# Side-chain replacements in a minibinder against a HIT domain-containing protein

The starting design was a helical minibinder of 86 residues, modelled against a HIT domain-containing protein from Alteromonadaceae. The structures and binding outcomes described here all came from computation, and none was measured.

Target sequence: MSSPDHGFVLHPCLEADSVFVCRLALCQVRLSLDANYPWLLLIPELSNLKELHHMSHKQQQLLTKESQILATAIENCFEPDKLNIASLGNVVPQLHVHHIARYTSDLAWPAPVWGHSPAGVYNEEVLEKRIEHINQHILETRKGL

Starting binder sequence: NKELKRGERVFRFIIRRVLRAVKSKKYNADEKLFVIELAKRYLKRDFRYYERRIKDKEARKKAKRAYKAFLKFLKKLERKIKKKMR

Structure prediction before any mutation:
């Protein structure tokens, strides 16, 4: 019930627009390919899931715990001025929870990142290092919680 | 031209990401067509963004040619997928 199910398939747009970071008990974590922001996605691996309130109470509790782990890891890894956490998803209805490190100096500040400007493009080496870096912080946060 | 280079990098990135999804065995034709349709929308939006920021007339023409070429590629890919649905 609180674990990923066998029939889960990541939405093709999420596959296209992000890269895998790690898997937690319920969710996979992915890094958005928009290089303008440290932008992580938390995605419960449950089939046909569109809305948070369609999850059981126990599943919602596990999602919240994993969001806490991810948010804490982002805070320690990127030292943002603020986190933006949101489940916006009209075009991609599969539930995915954005966790975005925001800086007062970032491109969109103080506006939401959606619709502001074209995505930044990662250099491959920078992308790989960012994935490794956030993964290490997620591991550390899991141990300390 | 700095803005032209940024725009061309973004266009290439959109195509690469589309191909990753379209070539995957995880997705059916309708799902792949959805990815392509979204990509066409983003390509147009991003082209408009860069076109307005490119001041040099020749660079602007080059950006428009690049946009049209990438759009043509997406449309060809779309037609290939629709043909296989039959």
């Amino acid at each position: 019930m609180s674990s990923p199910d066998h029939g889960f398939v990541l939405h093709p747009c999420l596959e296209a627009d992000s890269v895998f970071v790690c898997r937690l008990a319920l969710c996979q974590v992915r890094l958005s390919l928009d290089a303008n922001y440290p932008w992580l996605l938390l995605i419960p691996e449950l089939s046909n899931l569109k809305e948070l309130h369609h999850m059981s109470h126990k599943q919602q509790q596990l999602l919240t715990k994993e969001s806490q782990i991810l948010a804490t890891a982002i805070e320690n890894c990127f030292e943002p001025d603020k986190l933006n956490i949101a489940s916006l998803g009209n075009v991609v209805p599969q539930l995915h929870v954005h966790h975005i490190a925001r800086y007062t100096s970032d491109l969109a500040w103080p506006a939401p990142v959606w619709g502001h400007s074209p995505a930044g493009v990662y250099n491959e080496e920078v992308l790989e290092k960012r994935i490794e870096h956030i993964n290490q912080h997620i591991l550390e946060t899991r141990k300390g919680l | 031209n700095k803005e032209l280079k940024r725009g061309e990098r973004v266009f290439r990135f959109i195509i690469r990401r589309v191909l990753r999804a379209v070539k995957s065995k995880k997705y059916n034709a309708d799902e792949k067509l959805f990815v392509i349709e979204l990509a066409k929308r983003y390509l147009k939006r991003d082209f408009r963004y860069y076109e307005r920021r490119i001041k040099d007339k020749e660079a602007r023409k080059k950006a428009k040619r690049a946009y049209k070429a990438f759009l043509k590629f997406l449309k060809k890919l779309e037609r290939k997928i629709k043909k296989k649905m039959r």

The binder met the target with its first two helices and the loop between them. Binder Y27, E31, F34, V35 and L38 gathered around the target's stretch from L10 to E15, which runs from a loop into a short helix, and F34 and L38 also reached target V91. Binder V10, D46, Y49 and Y50 surrounded target P118 in another loop. Between these patches, binder F13 lay against target L33 and V121, and binder R17 against target A16 and L33. Binder K26 formed a salt bridge with target E15, while binder R20 sat near a like charge, target R30.

Each candidate was made from the best design so far, the current lead, and compared with it.

## Y27Q, E31D and F34L

The short version for Y27Q, E31D and F34L was that binding was predicted to worsen. Binder Y27 had hydrogen-bonded to the backbone of target L10 and rested against H11, P12 and E15. Binder E31 had touched target P12, and binder F34 had covered target H11, C13 and V91. The candidate could not be placed reliably. Removing two aromatic rings from one patch may have cost too much packing, although no replacement could be blamed individually.

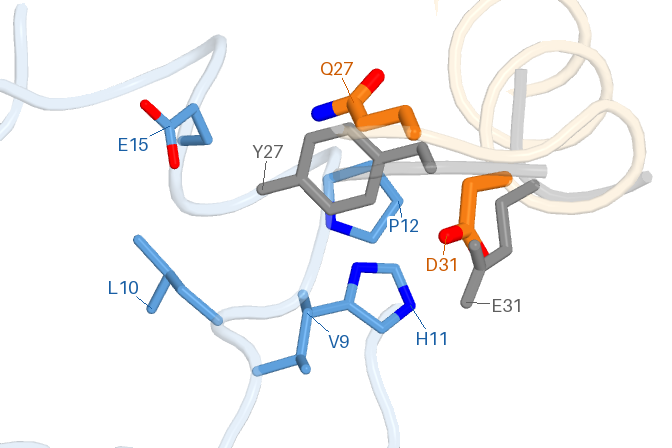
Y27Q and E31D near target V9, L10, H11, P12 and E15, with old side chains in gray, new ones in orange and target residues in blue. Here and below, any dashes link polar atoms that lie close in one sampled model; the text goes by what most predictions agree on, which may be fewer bonds.

## E31D and Y49A

Once E31D and Y49A were introduced, the predicted interaction weakened sharply. These second-helix replacements shortened the side chain on target P12 and removed the ring on target S117 and P118. No dependable binding arrangement emerged, perhaps because both patches had been disturbed at once.

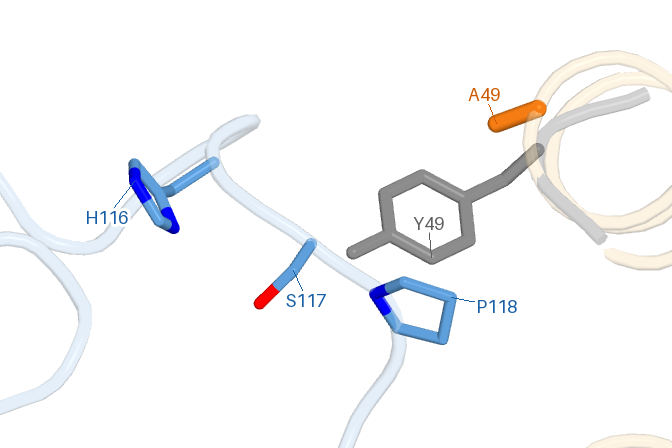
Y49A beside target H116, S117 and P118, with the candidate laid onto the earlier design's pose.

## E31Q

The binder was altered by E31Q, and its modelled grip tightened greatly. Glutamine lay on target P12 as glutamate had, while new packing appeared between binder R9 and target V121 and between binder R20 and target A16. The two side chains are similar in size, so the benefit plausibly came from removing a negative charge beside a nonpolar proline ring. This candidate became the current lead.

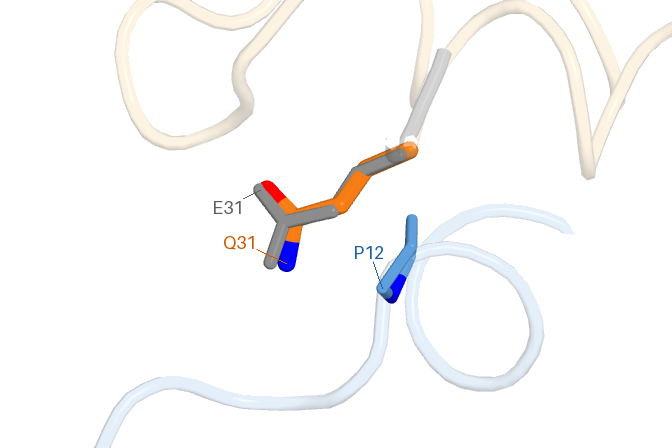
E31Q beside target P12.

## R9A, Y42R and Y49W

For R9A, Y42R and Y49W, the prediction was better binding. In the first helix, alanine kept only a trace of arginine's contact with target V121. In the second, binder R42 formed a salt bridge with target D17 where tyrosine had made no lasting contact, and W49 took over the packing on target S117 and P118. Binder R17 also gained contact with target L33, and binder V35 with target C13. The new charge pair was a plausible contributor, though it was not isolated. All three replacements were carried forward.

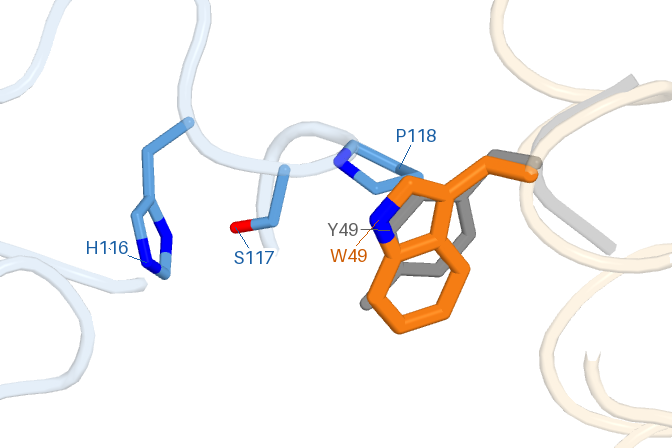
Y49W beside target H116, S117 and P118.

## R17Q and K64L

With R17Q and K64L in place, the computed interaction persisted essentially unaltered. Binder R17 had packed against target A16 and L33 and formed a salt bridge with target D17. Glutamine kept A16, lost L33 and reached D17 through a hydrogen bond, suggesting that a neutral donor could serve here. Binder V35 lost target C13, and position 64, in the third helix, had no stable contact in either form. The current lead was retained.

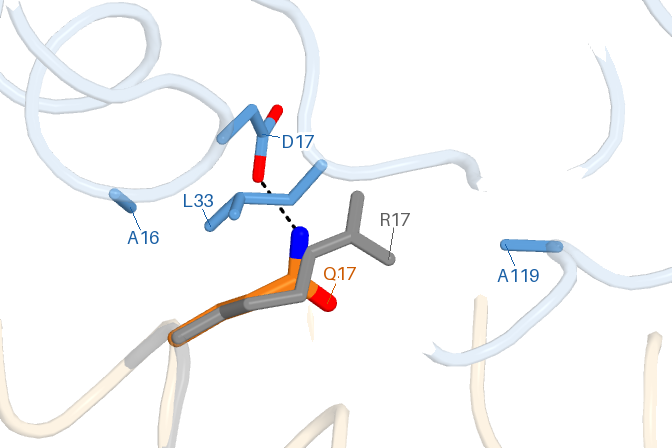
R17Q among target A16, D17, L33 and A119.

## E58D

The replacement E58D left the binder's predicted grip about as it was. Neither acid at this third-helix position engaged the target consistently, so shortening the side chain had little to disturb. It was not adopted.

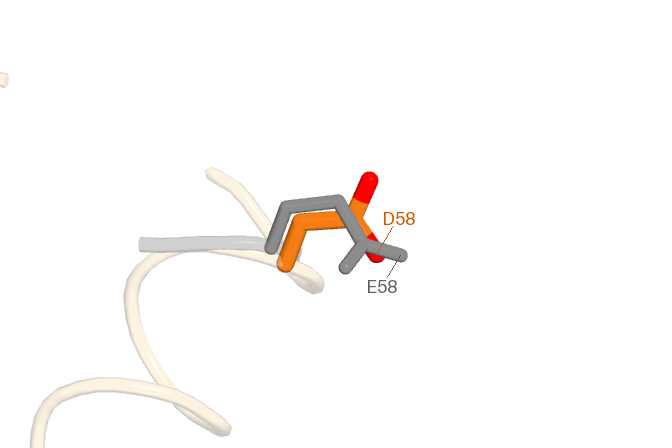
E58D, with no target residue close enough to be drawn.

## R17F

In short, R17F was predicted to bind far worse. Phenylalanine still touched target A16, but arginine's contact with target L33 and its salt bridge with target D17 disappeared. Binder R20 also lost its salt bridge with target E15, and binder Y27 and V35 lost packing on target L10 and C13, respectively. Unlike arginine or glutamine, the rigid ring could donate no hydrogen bond to the aspartate, and its shape may have unsettled neighbouring contacts.

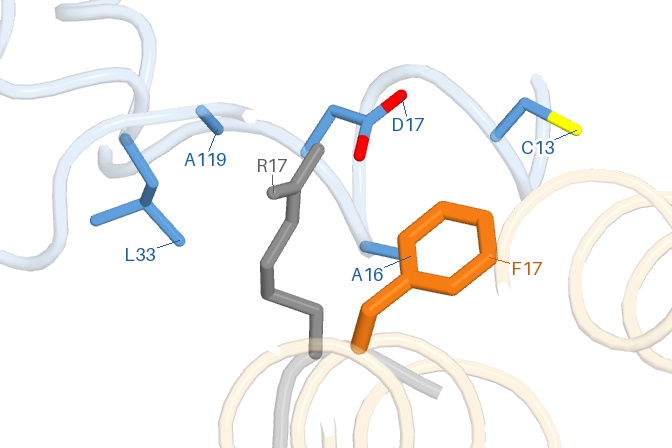
R17F among target C13, A16, D17, L33 and A119.

## R16F and F34D

After R16F and F34D were introduced, the modelled interaction weakened greatly. Binder R16, in the first helix, had formed a salt bridge with target E124, whereas phenylalanine found no regular partner. Binder D34 touched and hydrogen-bonded to target H11 but gave up the ring's contacts with C13 and V91. Binder L38 gained target C13, while binder R20 and Y27 lost packing on target A16 and L10. Either the broken salt bridge or the charge placed on a largely nonpolar patch could have been responsible.

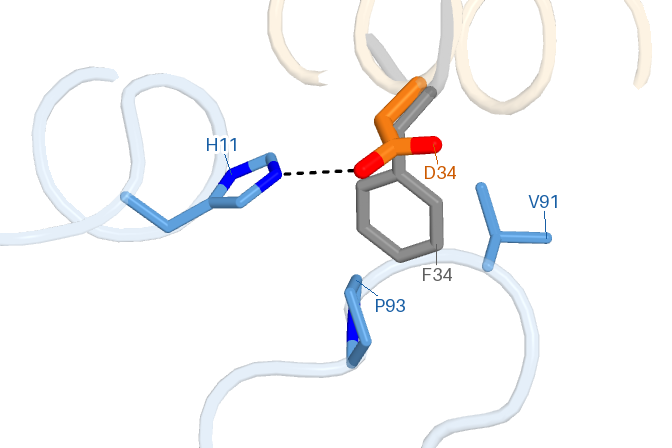
F34D near target H11, V91 and P93, with the old binder laid onto the new pose.

## F13A and R17Q

The first helix was altered by F13A and R17Q, and the binder's predicted hold tightened. Binder A13 kept phenylalanine's contact with target V121 but not with L33. Binder Q17 packed on both target A16 and L33, and hydrogen-bonded to target D17 in place of the salt bridge. Since R17Q had brought no gain alongside K64L, the benefit probably involved F13A, whose smaller side chain may have let the helix settle more comfortably. The pair entered the current lead.

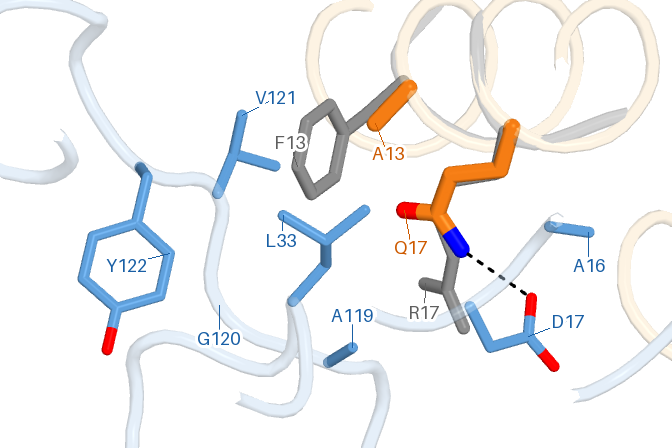
R17Q and F13A near target A16, D17, L33, A119 and V121.

## R42P

The forecast for R42P was much worse binding. The salt bridge from binder R42 to target D17 vanished, and proline supplied no lasting contact in return. Proline also lacks the backbone hydrogen needed within a helix, so the decline could have reflected distortion of the second helix as well as the missing charge.

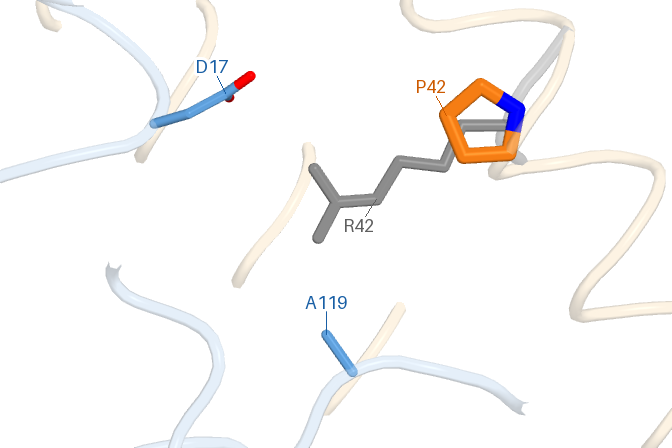
R42P near target D17 and A119.

## A9K, Y27V and Y50K

Once A9K, Y27V and Y50K were made, the predicted interaction became far weaker. Binder A9 had only grazed target V121, but binder Y27 had spanned target L10, H11, P12 and E15, and binder Y50 had rested on target P118. The candidate's position on the target was too uncertain to describe new contacts. Losing a tyrosine from each patch was a likely, though unproven, explanation.

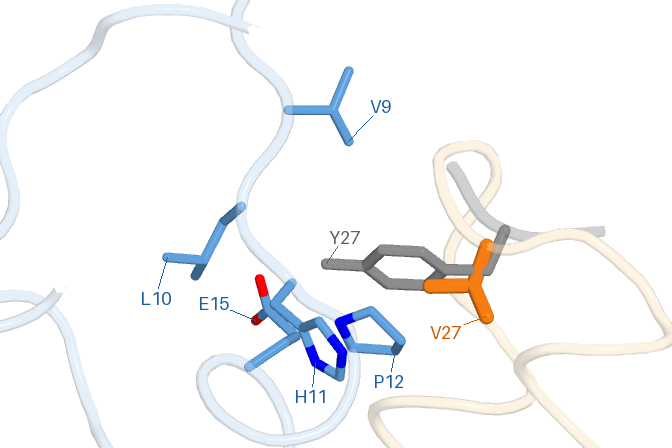
Y27V near target V9, L10, H11, P12 and E15, with the candidate laid onto the earlier design's pose.

## W49Y

Reverting a side chain through W49Y kept the modelled grip much the same. Tyrosine packed on target S117 and P118 just as tryptophan had, and either flat ring appeared to suit the proline. This suggested that the earlier gain from R9A, Y42R and Y49W owed little to tryptophan. The current lead kept W49.

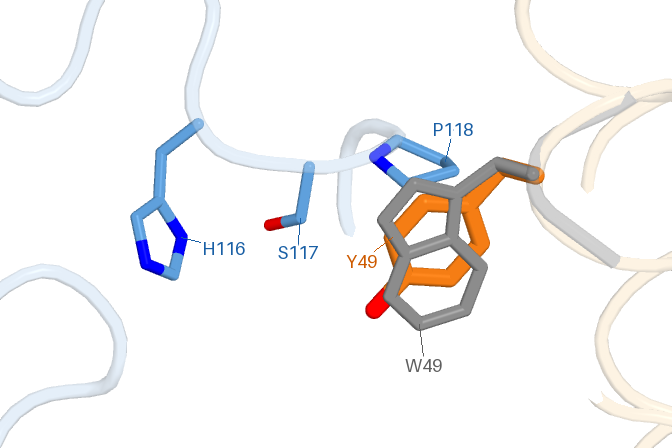
W49Y beside target H116, S117 and P118.

## V35A and W49A

The short version for V35A and W49A was a large predicted loss of binding. Valine had packed on target P12, whereas binder A35 merely brushed P12 and C13. Binder A49 kept target P118 but lost S117. Binder Q31 also left target P12, and new contacts from binder Y27 to target V9 and binder L38 to target C13 evidently did not compensate. The methyl groups were probably too small at one or both sites.

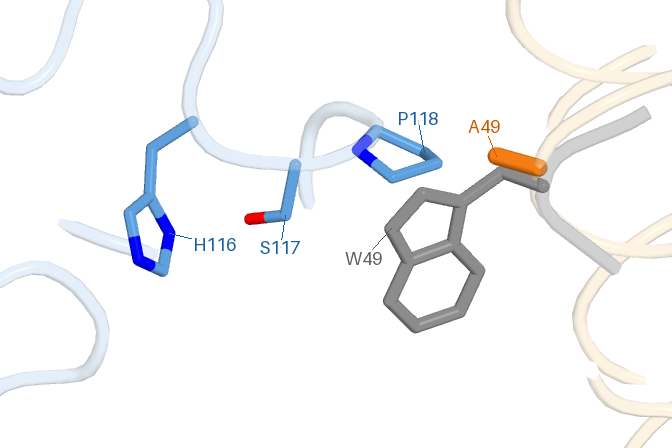
W49A beside target H116, S117 and P118.

## K26N

When K26N was introduced into the binder's loop, the computed interaction remained about as strong. The salt bridge with target E15 gave way to a glancing contact with target V9. That charge pair seemed dispensable, perhaps because water competed for it, and the current lead stayed unchanged.

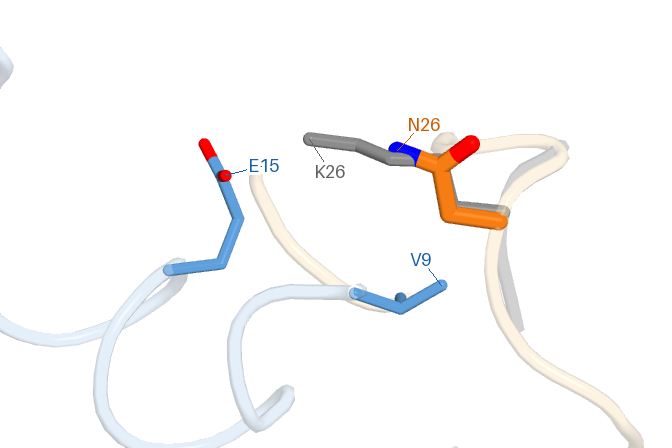
K26N near target V9 and E15.

## A9L, A13V and F34L

The binder was altered by A9L, A13V and F34L, which loosened its predicted grip. Binder L9 packed more fully on target V121 than alanine had, and binder V13 maintained contact with that same residue. Binder L34, however, scarcely reached target H11 and lost C13, both of which phenylalanine had covered. Binder V10 also parted from target P118, and binder R20 from target A16. The missing ring, added bulk on the first helix, or both could have explained the decline.

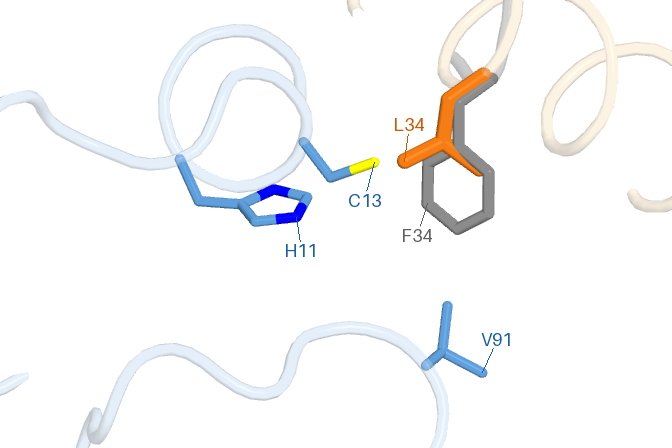
F34L near target H11, C13 and V91.

## K26D and Q31I

Taken together, K26D and Q31I gave far worse predicted binding. Binder D26 lost lysine's salt bridge and put a negative charge in the vicinity of target E15. Binder I31 still lay on target P12, but binder F34 lost target H11 and C13, and binder R20 lost target A16. Because K26N had been tolerated, the missing bridge alone was an unlikely cause. Charge repulsion or a poor fit of the branched isoleucine seemed more plausible.

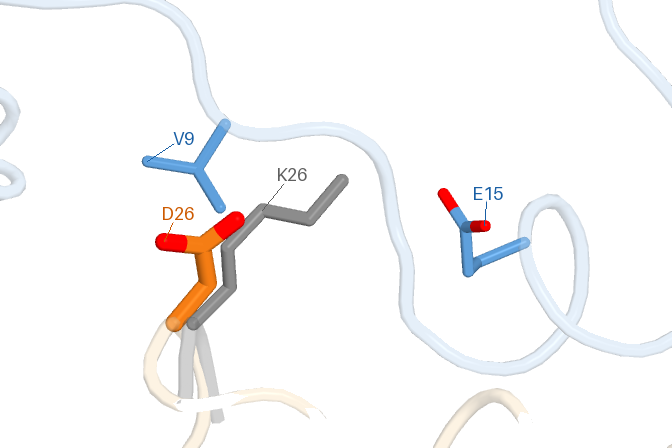
K26D near target V9 and E15.

## Q17P and Y50F

Once Q17P and Y50F were introduced, the modelled interaction weakened markedly. Binder P17 kept target A16 but lost L33 and the hydrogen bond to D17, while binder F50 preserved tyrosine's packing on target P118. Binder R20 moved away from target A16 and R30, and binder A21 from target P12, although binder F34 gained target V91. Proline within the first helix was the likelier cause, but the two replacements were not separated.

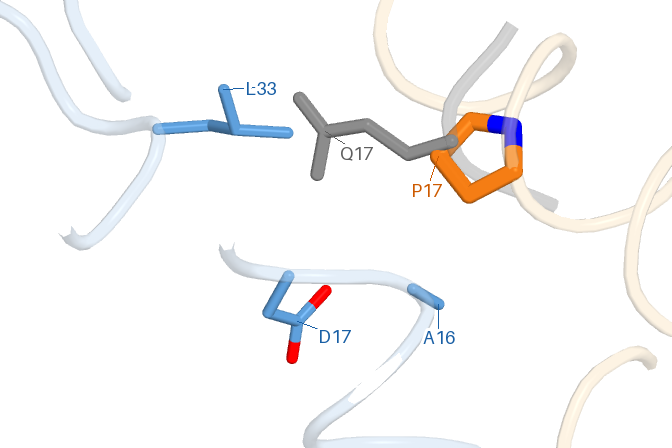
Q17P near target A16, D17 and L33.

## K26Q

The loop was altered by K26Q, and the binder's expected grip was essentially preserved. Glutamine only skimmed target V9 and E15 in place of lysine's salt bridge. As with asparagine, a neutral polar residue appeared sufficient, and the replacement was not carried forward.

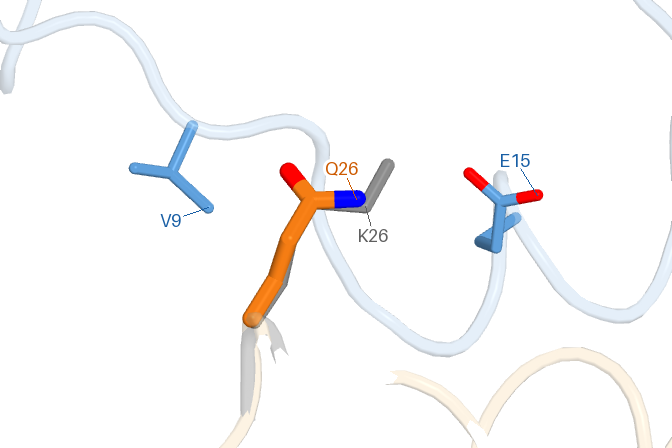
K26Q near target V9 and E15.

## The resulting design and the target's preferences

The best design overall carried R9A, F13A, R17Q, E31Q, Y42R and Y49W. It was predicted to bind far better than the starting design, and its interface was modelled with confidence.

Final binder sequence: NKELKRGEAVFRAIIRQVLRAVKSKKYNADQKLFVIELAKRRLKRDFRWYERRIKDKEARKKAKRAYKAFLKFLKKLERKIKKKMR

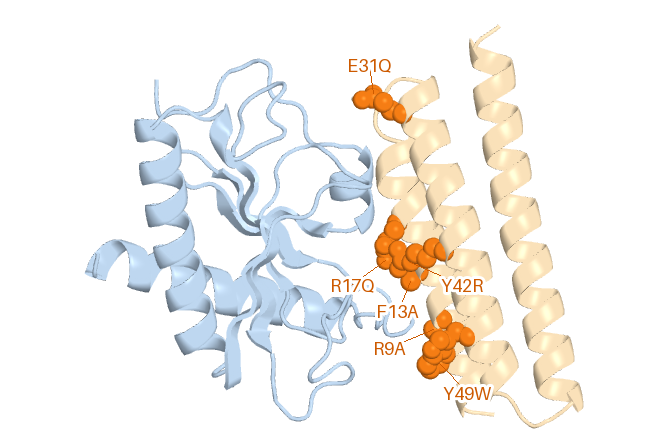
The whole final complex, with the target in pale blue, the binder in pale orange and side chains that differ from the start as orange spheres.

The predictions favored a binder that covered two proline-centred patches and offered polar partners to target D17. Around target P12, the clearest preference was glutamine over glutamate at binder position 31, supported by aromatic Y27 and F34 and nonpolar V35. At target S117 and P118, either tyrosine or tryptophan served at binder position 49, with V10, D46 and Y50 completing the patch. Near target D17, the favored arrangement was arginine at binder position 42 and a flexible hydrogen-bond donor, glutamine or arginine, at 17. Alanines at binder positions 9 and 13, facing target V121, accompanied gains. Position 26 tolerated neutral polar residues, and the replacements at 58 and 64 appeared to matter little.

The predictions argued most directly against phenylalanine at binder position 17 and proline at 42. They also disfavored candidates with proline at 17, aspartate at 26, aspartate or isoleucine at 31, alanine at 35, or no aromatic ring at 27, 34, 49 or 50, although each of those changes was seen only in combination with others.